Mutational analysis of a nanobody designed against a Nocardioides DUF2958 protein

Target, a DUF2958 domain-containing protein from unclassified Nocardioides: MNADDLRGHDFYPSEDVLDTIPRLYATEDTSLWEKTVHLHYFVGACDWYIAELGEDRRIAFGYVNMGDPQNAEWGYIDLVELRQIVVDTRHGFSVVVERDLHWTPTVFGDVNDRRVR

Starting nanobody (VHH): QVQLVESGGGLVQAGGSLRLSCAASGSVDSIILYGWYRQAPGKERELVAAILKRSGYTYYADSVKGRFTISRDNAKNTVYLQMNSLKPEDTAVYYCAADTSDDLEVYWGQGTQVTVSS

The two are predicted to dock like this:
């Protein structure tokens, strides 16, 4: 069973939502704290906050926390690879990266994530 | 450190229902999933159901699917197991479990006995 079978929701939002996300480099004149986060993905203690998305809908620019806040940073994210991640738990079942279905566009400085603050 | 306290076990006739509760305390913000396990005499402890804390997505053992429902209330730091259509083979000690993001160990409750009579 692949990651999409396990997820229970669409990894990508609708085309209408995707079309609202700035293209790569489109927000280069906006400070990191003032960038708008359009999508949020998570699994376990890991978080990916998406601010820009390439036209091919594969490469994104955003803030990544892999469970260690001291190593969280802005960078490029391969969403196709993120979509395919399957993590085997110690309990005999697997988890996948989930899209935050309750996310609304939010300025990064206003993101309510203890690890960001 | 997370502490887990189960309640709701007891004796019930086959076909009956029970609801188990597990209250979490301590470093509860670090919890990433809850599980219910069970152990019958002479058998190994087995996963019954699990729920992801953030998304609420659930997993069930095939033997309980359709009969048991796991749920959680994050405001109360409590996980539940609703057990319907109980069978004698469901007889076991039921344990609440939690994984956290910041260590390599599963936290366990003390267990609560469920006994299903014929």
């Amino acid at each position: 069973m692949n990651a999409d079978d396990l997820r229970g929701h669409d990894f990508y939002p609708s085309e209408d939502v995707l079309d609202t996300i700035p293209r790569l480099y489109a927000t280069e004149d906006t400070s990191l704290w003032e960038k708008t986060v359009h999508l949020h993905y998570f699994v376990g203690a890991c978080d990916w906050y998406i601010a820009e998305l390439g036209e091919d809908r594969r490469i994104a620019f955003g803030y990544v926390n892999m469970g260690d806040p001291q190593n969280a940073e802005w960078g490029y994210i391969d969403l196709v690879e993120l979509r395919q991640i399957v993590v085997d738990t110690r309990h005999g079942f697997s988890v996948v990266v989930e899209r935050d279905l309750h996310w609304t566009p939010t300025v990064f400085g206003d993101v309510n994530d203890r690890r960001v603050r | 450190q997370v502490q887990l306290v189960e309640s709701g076990g007891g004796l019930v006739q086959a076909g009956g229902s029970l609801r188990l509760s597990c209250a979490a305390s301590g470093s509860v913000d670090s919890i990433i999933l809850y599980g219910w396990y069970r152990q019958a005499p002479g058998k190994e402890r087995e996963l019954v159901a699990a729920i992801l804390k953030r998304s609420g997505y659930t997993y069930y053992a095939d033997s309980v699917k359709g009969r048991f429902t796991i749920s959680r209330d994050n405001a109360k730091n409590t996980v539940y197991l609703q057990m319907n259509s109980l069978k004698p083979e469901d007889t076991a000690v039921y344990y609440c479990a939690a994984d956290t993001s910041d260590d390599l160990e599963v936290y366990w409750g003390q267990g609560t006995q469920v006994t299903v009579s014929s």

The site centers on target residues Arg90, His91, Phe93 and Val95, together with Phe42, Gly44, Asp47 and Glu98. In the starting design, CDR3 meets Arg90 and His91, CDR1 touches Gly44 and His91, framework side chains cover His91 and Phe93, and CDR2 reaches from Phe93 to Phe42 and the two acidic residues. Numbering is sequential along each chain and follows no antibody scheme. All structures and outcomes are computed, and none is measured experimentally. Each mutant is made from and compared with the current lead, initially the starting design.

L52T/S55V/Y59D is predicted to bind far worse. It replaces the binder's Leu52, which rests on target Val95, Ser55, which hydrogen-bonds to target Glu98, and Tyr59, which lies against target Phe93. The mutant cannot be placed reliably on the target, and the three effects cannot be separated.

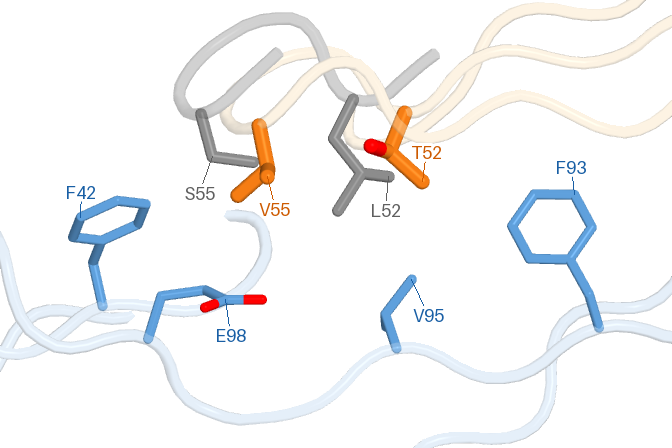
S55V and L52T, with old side chains in gray, new ones in orange, and target Phe42, Phe93, Val95 and Glu98 in blue. In every panel, a dashed line is a polar contact in that particular model; the discussion ignores those that don't recur across predictions.

I32V/L33F/Y57I underperforms in silico. Val32 keeps the contact with target Gly44, Phe33 reaches target Phe93 as well as His91, and position 57 still only grazes the target. Binder Val106, however, loses its packing on His91, so the larger ring may disturb the fit around that histidine.

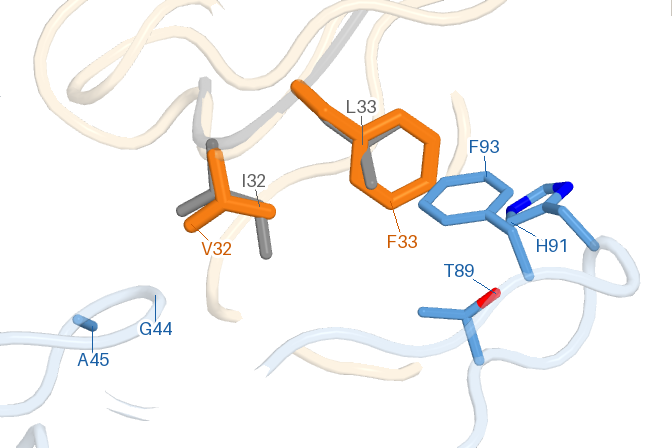
L33F and I32V beside target Gly44, His91 and Phe93.

With R54F/L104E, computed binding goes down sharply. Binder Arg54 lies against target Phe42, hydrogen-bonds to the Gly44 backbone and forms a salt bridge with Asp47. Phenylalanine can supply neither polar interaction. That loss seems the likelier cause, since position 104 holds target Arg90 through its backbone, but no dependable model of the complex emerges.

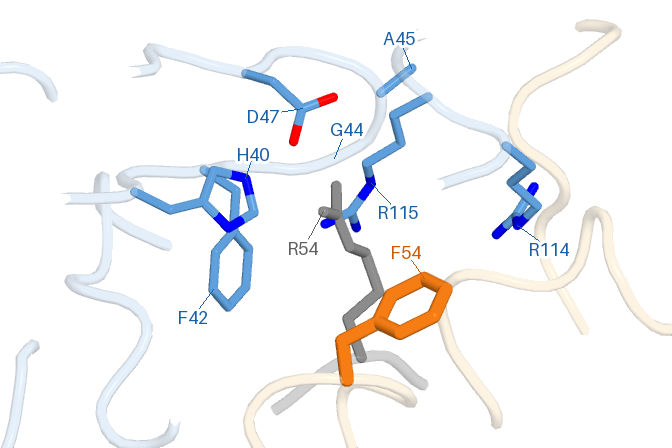
R54F near target Phe42, Gly44, Asp47 and Arg115.

T100V leaves computed binding about the same and is not kept. Neither threonine nor valine makes a lasting target contact from this CDR3 position. A new hydrogen bond between the binder's Asp103 backbone and target Arg90 brings no evident benefit.

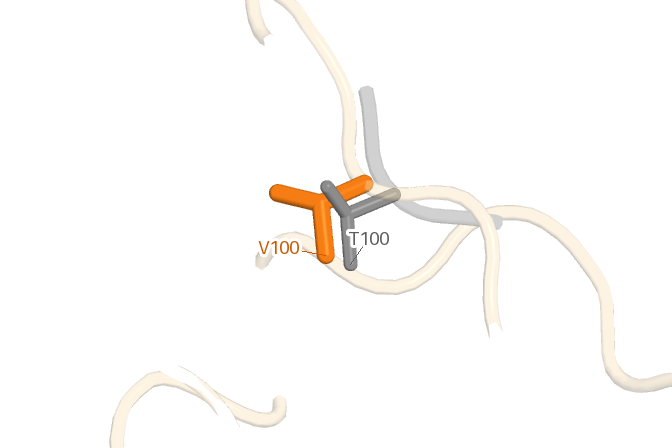
T100V, with no target residue close enough to be drawn.

L33Q is predicted to destabilize the complex severely. The binder's Leu33 packs against target His91, whereas the glutamine mutant has no well-defined binding mode. A polar amide is probably costly to bury here, which suggests that this CDR1 position needs a nonpolar side chain.

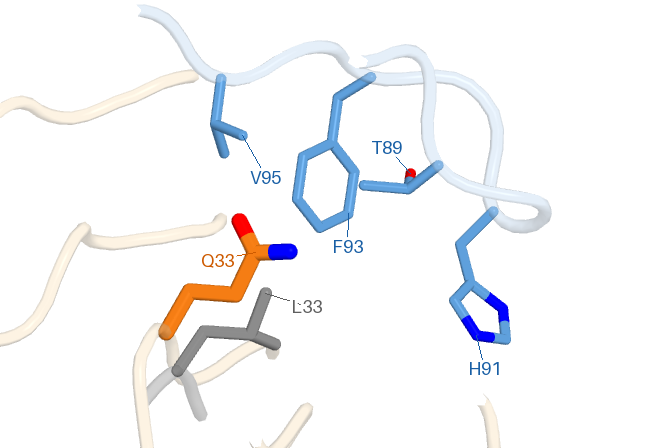
L33Q facing target Thr89, His91, Phe93 and Val95.

L52Y/R54N underperforms by a wide margin in silico. A bulky ring replaces the leucine on target Val95, and asparagine lacks the charge and reach that let Arg54 pair with target Asp47. Either CDR2 mutation could explain why the binder's placement becomes uncertain.

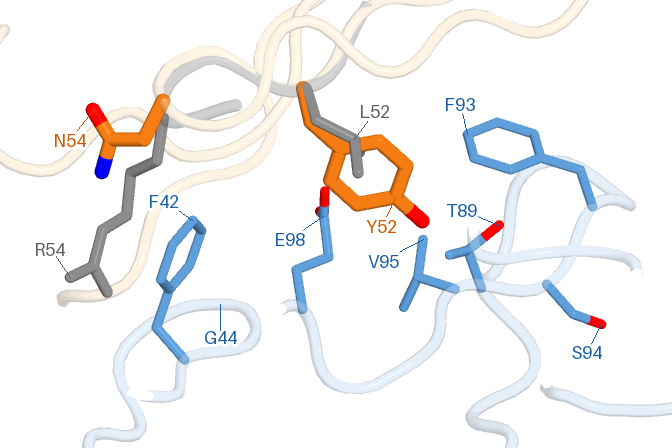
R54N and L52Y, laid onto the earlier design's pose, near target Phe42, Gly44, Phe93 and Val95.

S55L is predicted to bind much worse. The binder's small Ser55 fits against target Phe42 while hydrogen-bonding to Glu98. Leucine removes the hydroxyl and adds nonpolar bulk beside a carboxylate. Both may matter, although the mutant gives no trustworthy structure to check.

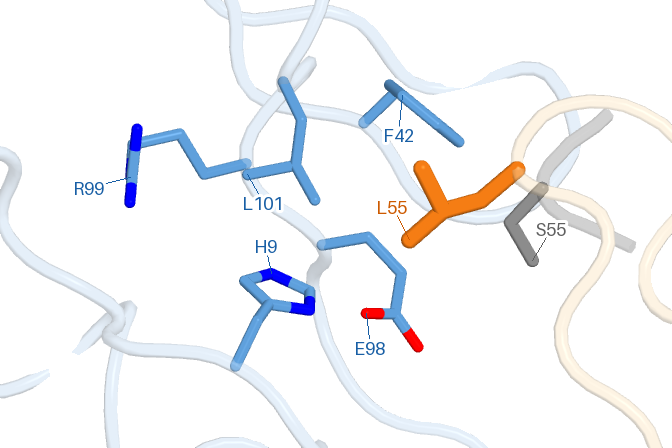
S55L among target His9, Phe42 and Glu98.

Computed binding goes down steeply for L52K/Y57N/L104E, and the bound arrangement is unresolved. Lysine brings a charge to the nonpolar contact with target Val95, a plausible penalty. Contributions from replacing the binder's peripheral Tyr57, or its Leu104 beside target Arg90, cannot be excluded.

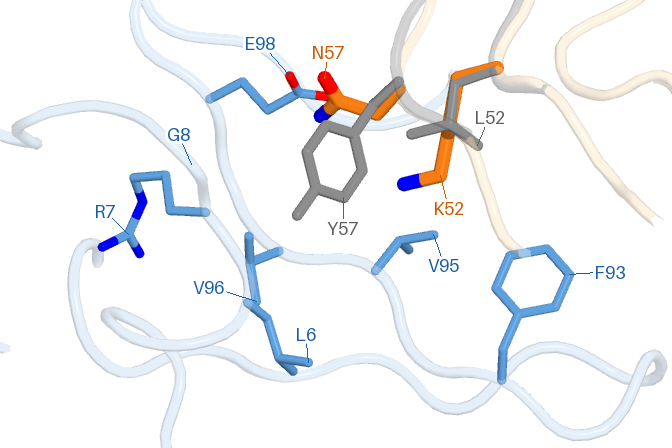
L52K and Y57N, laid onto the earlier design's pose, near target Leu6, Arg7, Val95 and Glu98.

E105A/V106L outperforms the starting design in silico and becomes the current lead. Leu106 lies against target Arg90 and His91 as valine did, and position 105 only brushes Arg90 before and after. The longer leucine may fill the space more snugly, but the contact partners are unchanged and neither mutation is tested alone.

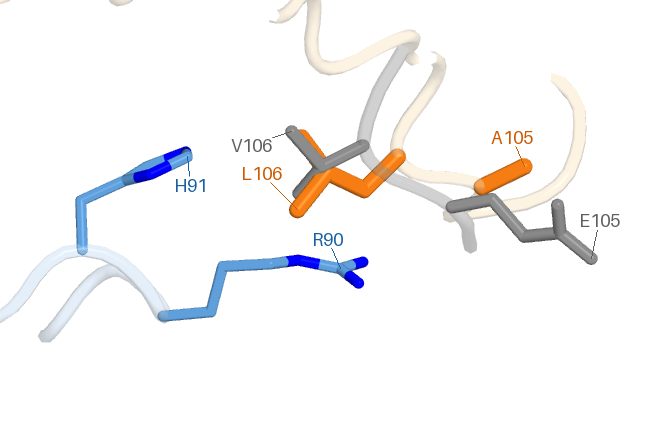
V106L and E105A next to target Arg90 and His91.

Y59K/L104I/L106F is predicted to destabilize the complex greatly. The binder gives up the Tyr59 ring that covers target Phe93, gains a branch close to the backbone at 104, and presents a larger, rigid side chain to target Arg90 and His91. Without a credible bound model, the cause remains open.

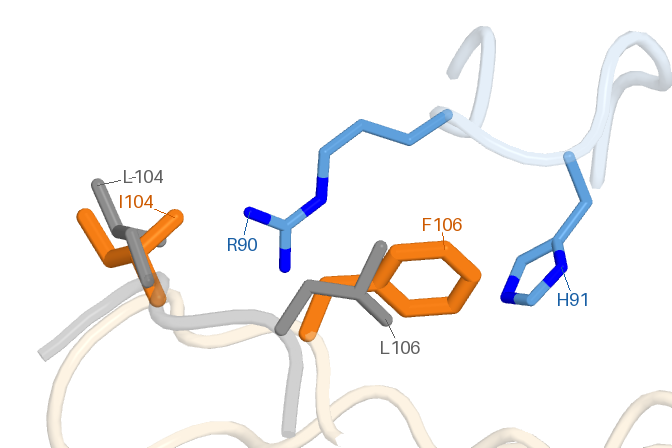
L106F and L104I next to target Arg90 and His91.

With V28T/L33I/L104G, computed binding goes up, and all three mutations are carried forward. Ile33 touches target Thr89 and Phe93 in addition to His91, which leucine already reached. Gly104 retains the backbone hydrogen bond to target Arg90, an interaction that needs no side chain, and position 28 has no persistent contact in either form. The broader packing may help, but the gain belongs to the set.

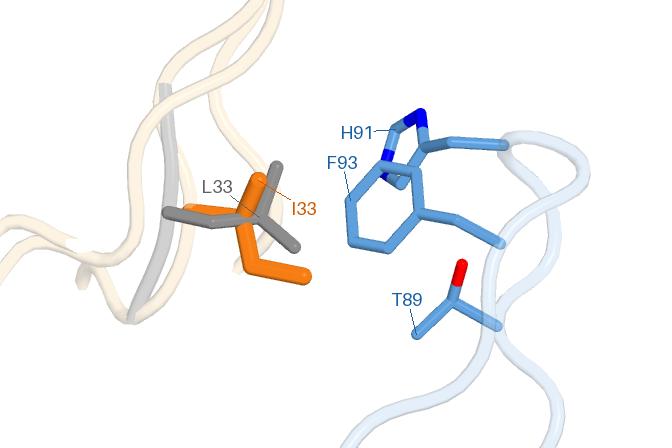
L33I facing target Thr89, His91 and Phe93.

L52G/R54T is predicted to bind far worse than the current lead. Glycine leaves no side chain to cover target Val95, and threonine cannot replace the salt bridge to target Asp47. CDR2 presumably loses much of its hold, consistent with the lack of a convincing docked position.

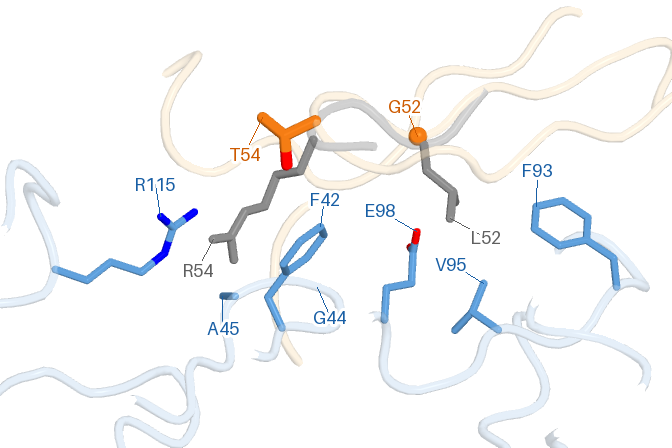
R54T and L52G, laid onto the earlier design's pose, near target Phe42, Gly44 and Val95.

Y57K is predicted to stabilize the complex and joins the current lead. In the preceding lead, binder Tyr57 hydrogen-bonds to target His9 and the Arg7 backbone and rests on Glu98. Lys57 instead donates a hydrogen bond to the target's Leu6 backbone. These sparser contacts do not explain the gain, though a positive charge near Glu98 may be favorable.

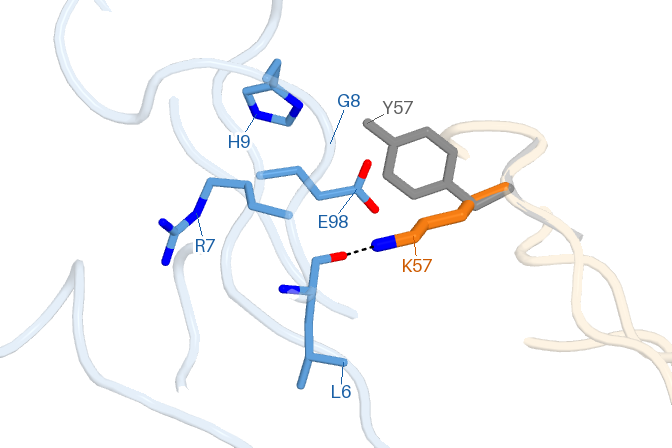
Y57K beside target Leu6, Arg7, His9 and Glu98.

L52H underperforms heavily in silico. Histidine loses leucine's packing on target Val95 and merely skims Gly44. The hydrogen bond from binder Ser55 to target Glu98 and the packing of binder Leu106 on target His91 also disappear, and a new salt bridge from binder Lys57 to Glu98 does not compensate. This single mutation suggests that an aliphatic contact at 52 helps seat the wider interface.

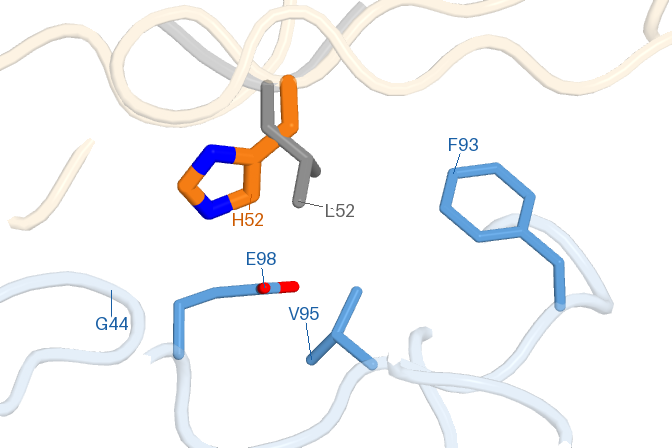
L52H near target Gly44, Phe93, Val95 and Glu98.

For I33V/Y59L/G104Q, computed binding goes far down. Locally, little looks amiss: Val33 meets target Thr89, His91 and Phe93, Leu59 still touches Phe93, and Gln104 adds a hydrogen bond to target Arg90. Binder Leu52 even gains contact with Phe93. However, the binder's Leu47 leaves His91 and Phe93, and its Asp99 loses the hydrogen bond to His91, so a disturbed core may outweigh the additions.

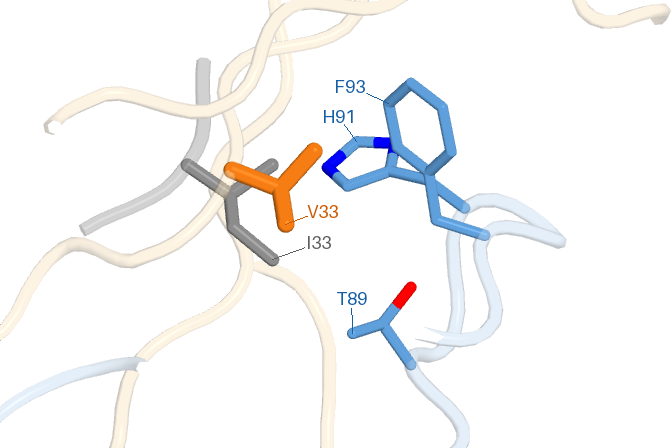
I33V facing target Thr89, His91 and Phe93.

The reversion I33L is predicted to bind about as well as the current lead, which keeps Ile33. Both isomers pack against target His91 and Phe93, although binder Asp99 loses its packing on target Arg90 in the mutant. This cautions against crediting L33I alone for the earlier gain.

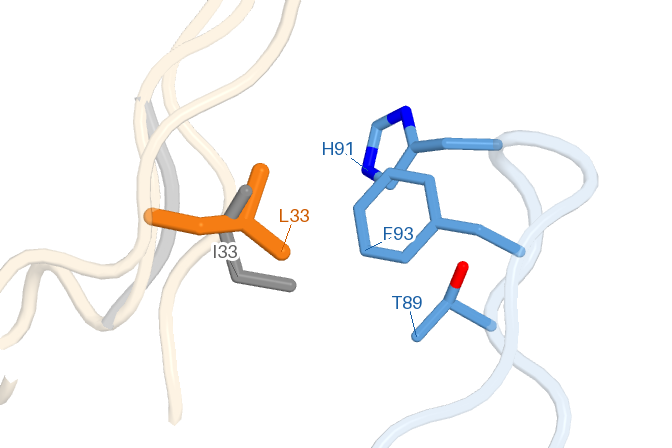
I33L facing target Thr89, His91 and Phe93.

G56S/K57H/G104L performs on a par with the current lead in silico and is not adopted. His57 trades the hydrogen bond to the target's Leu6 backbone for one to the Arg7 backbone, and also leans on Arg7. Position 56 still has no steady partner, Leu104 keeps the backbone bond to target Arg90, and binder Ile33 regains contact with target Thr89. These positions appear tolerant, unless opposing effects cancel.

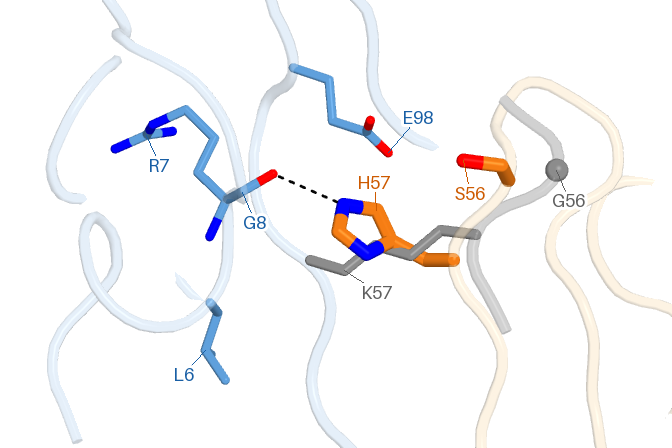
K57H and G56S beside target Leu6, Arg7, Gly8 and Glu98.

G104D makes no appreciable difference to computed binding, so glycine stays. Aspartate preserves the backbone hydrogen bond to target Arg90 without forming a salt bridge. Tolerance of an acid here suggests that the two mutants containing L104E suffer mainly from their CDR2 mutations.

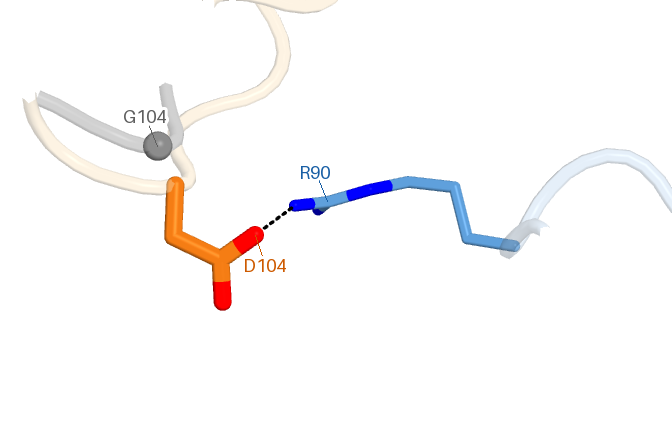
G104D next to target Arg90.

The best design overall carries V28T/L33I/Y57K/L104G/E105A/V106L. It is predicted to bind far better than the starting nanobody, and its interface is modelled with confidence.

Final sequence: QVQLVESGGGLVQAGGSLRLSCAASGSTDSIIIYGWYRQAPGKERELVAAILKRSGKTYYADSVKGRFTISRDNAKNTVYLQMNSLKPEDTAVYYCAADTSDDGALYWGQGTQVTVSS

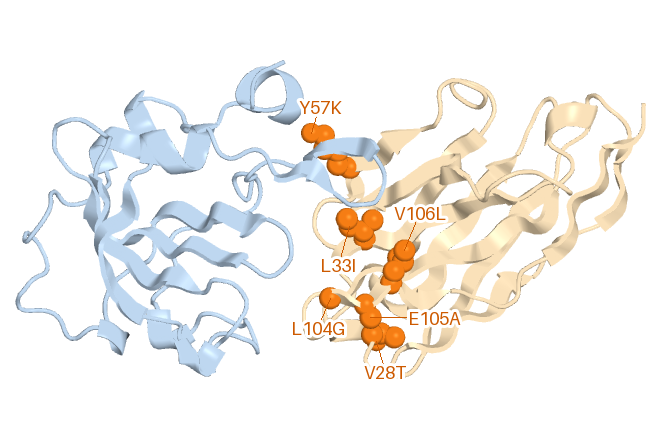
The whole final complex, with the target in pale blue, the binder in pale orange and side chains that differ from the start as orange spheres.

Against this target, the predictions favor a binder that surrounds target His91, Phe93 and Val95 with nonpolar surface: isoleucine or leucine at 33, leucine at 47, 52 and 106, alanine at 50 and tyrosine at 59. Polar anchors complete the fit. Binder Arg54 pairs with target Asp47, the small Ser55 with target Glu98, Tyr37 with target His91, and Asp99 with target Arg90 and His91. Single mutations support the preferences at 33, 52 and 55, while those at 54, 59 and 106 rest on combined mutations, and the others on modelled contacts alone.

At the rim, lysine is favored over tyrosine at binder position 57, and position 104 accepts glycine, aspartate and apparently leucine, probably because its backbone makes the contact. The predictions argue against a polar amide at 33, replacement of Leu52, nonpolar bulk at 55, and combinations that remove Arg54 or Tyr59. They also give no reason to seek extra peripheral contacts at the cost of the packing around target His91 and Phe93.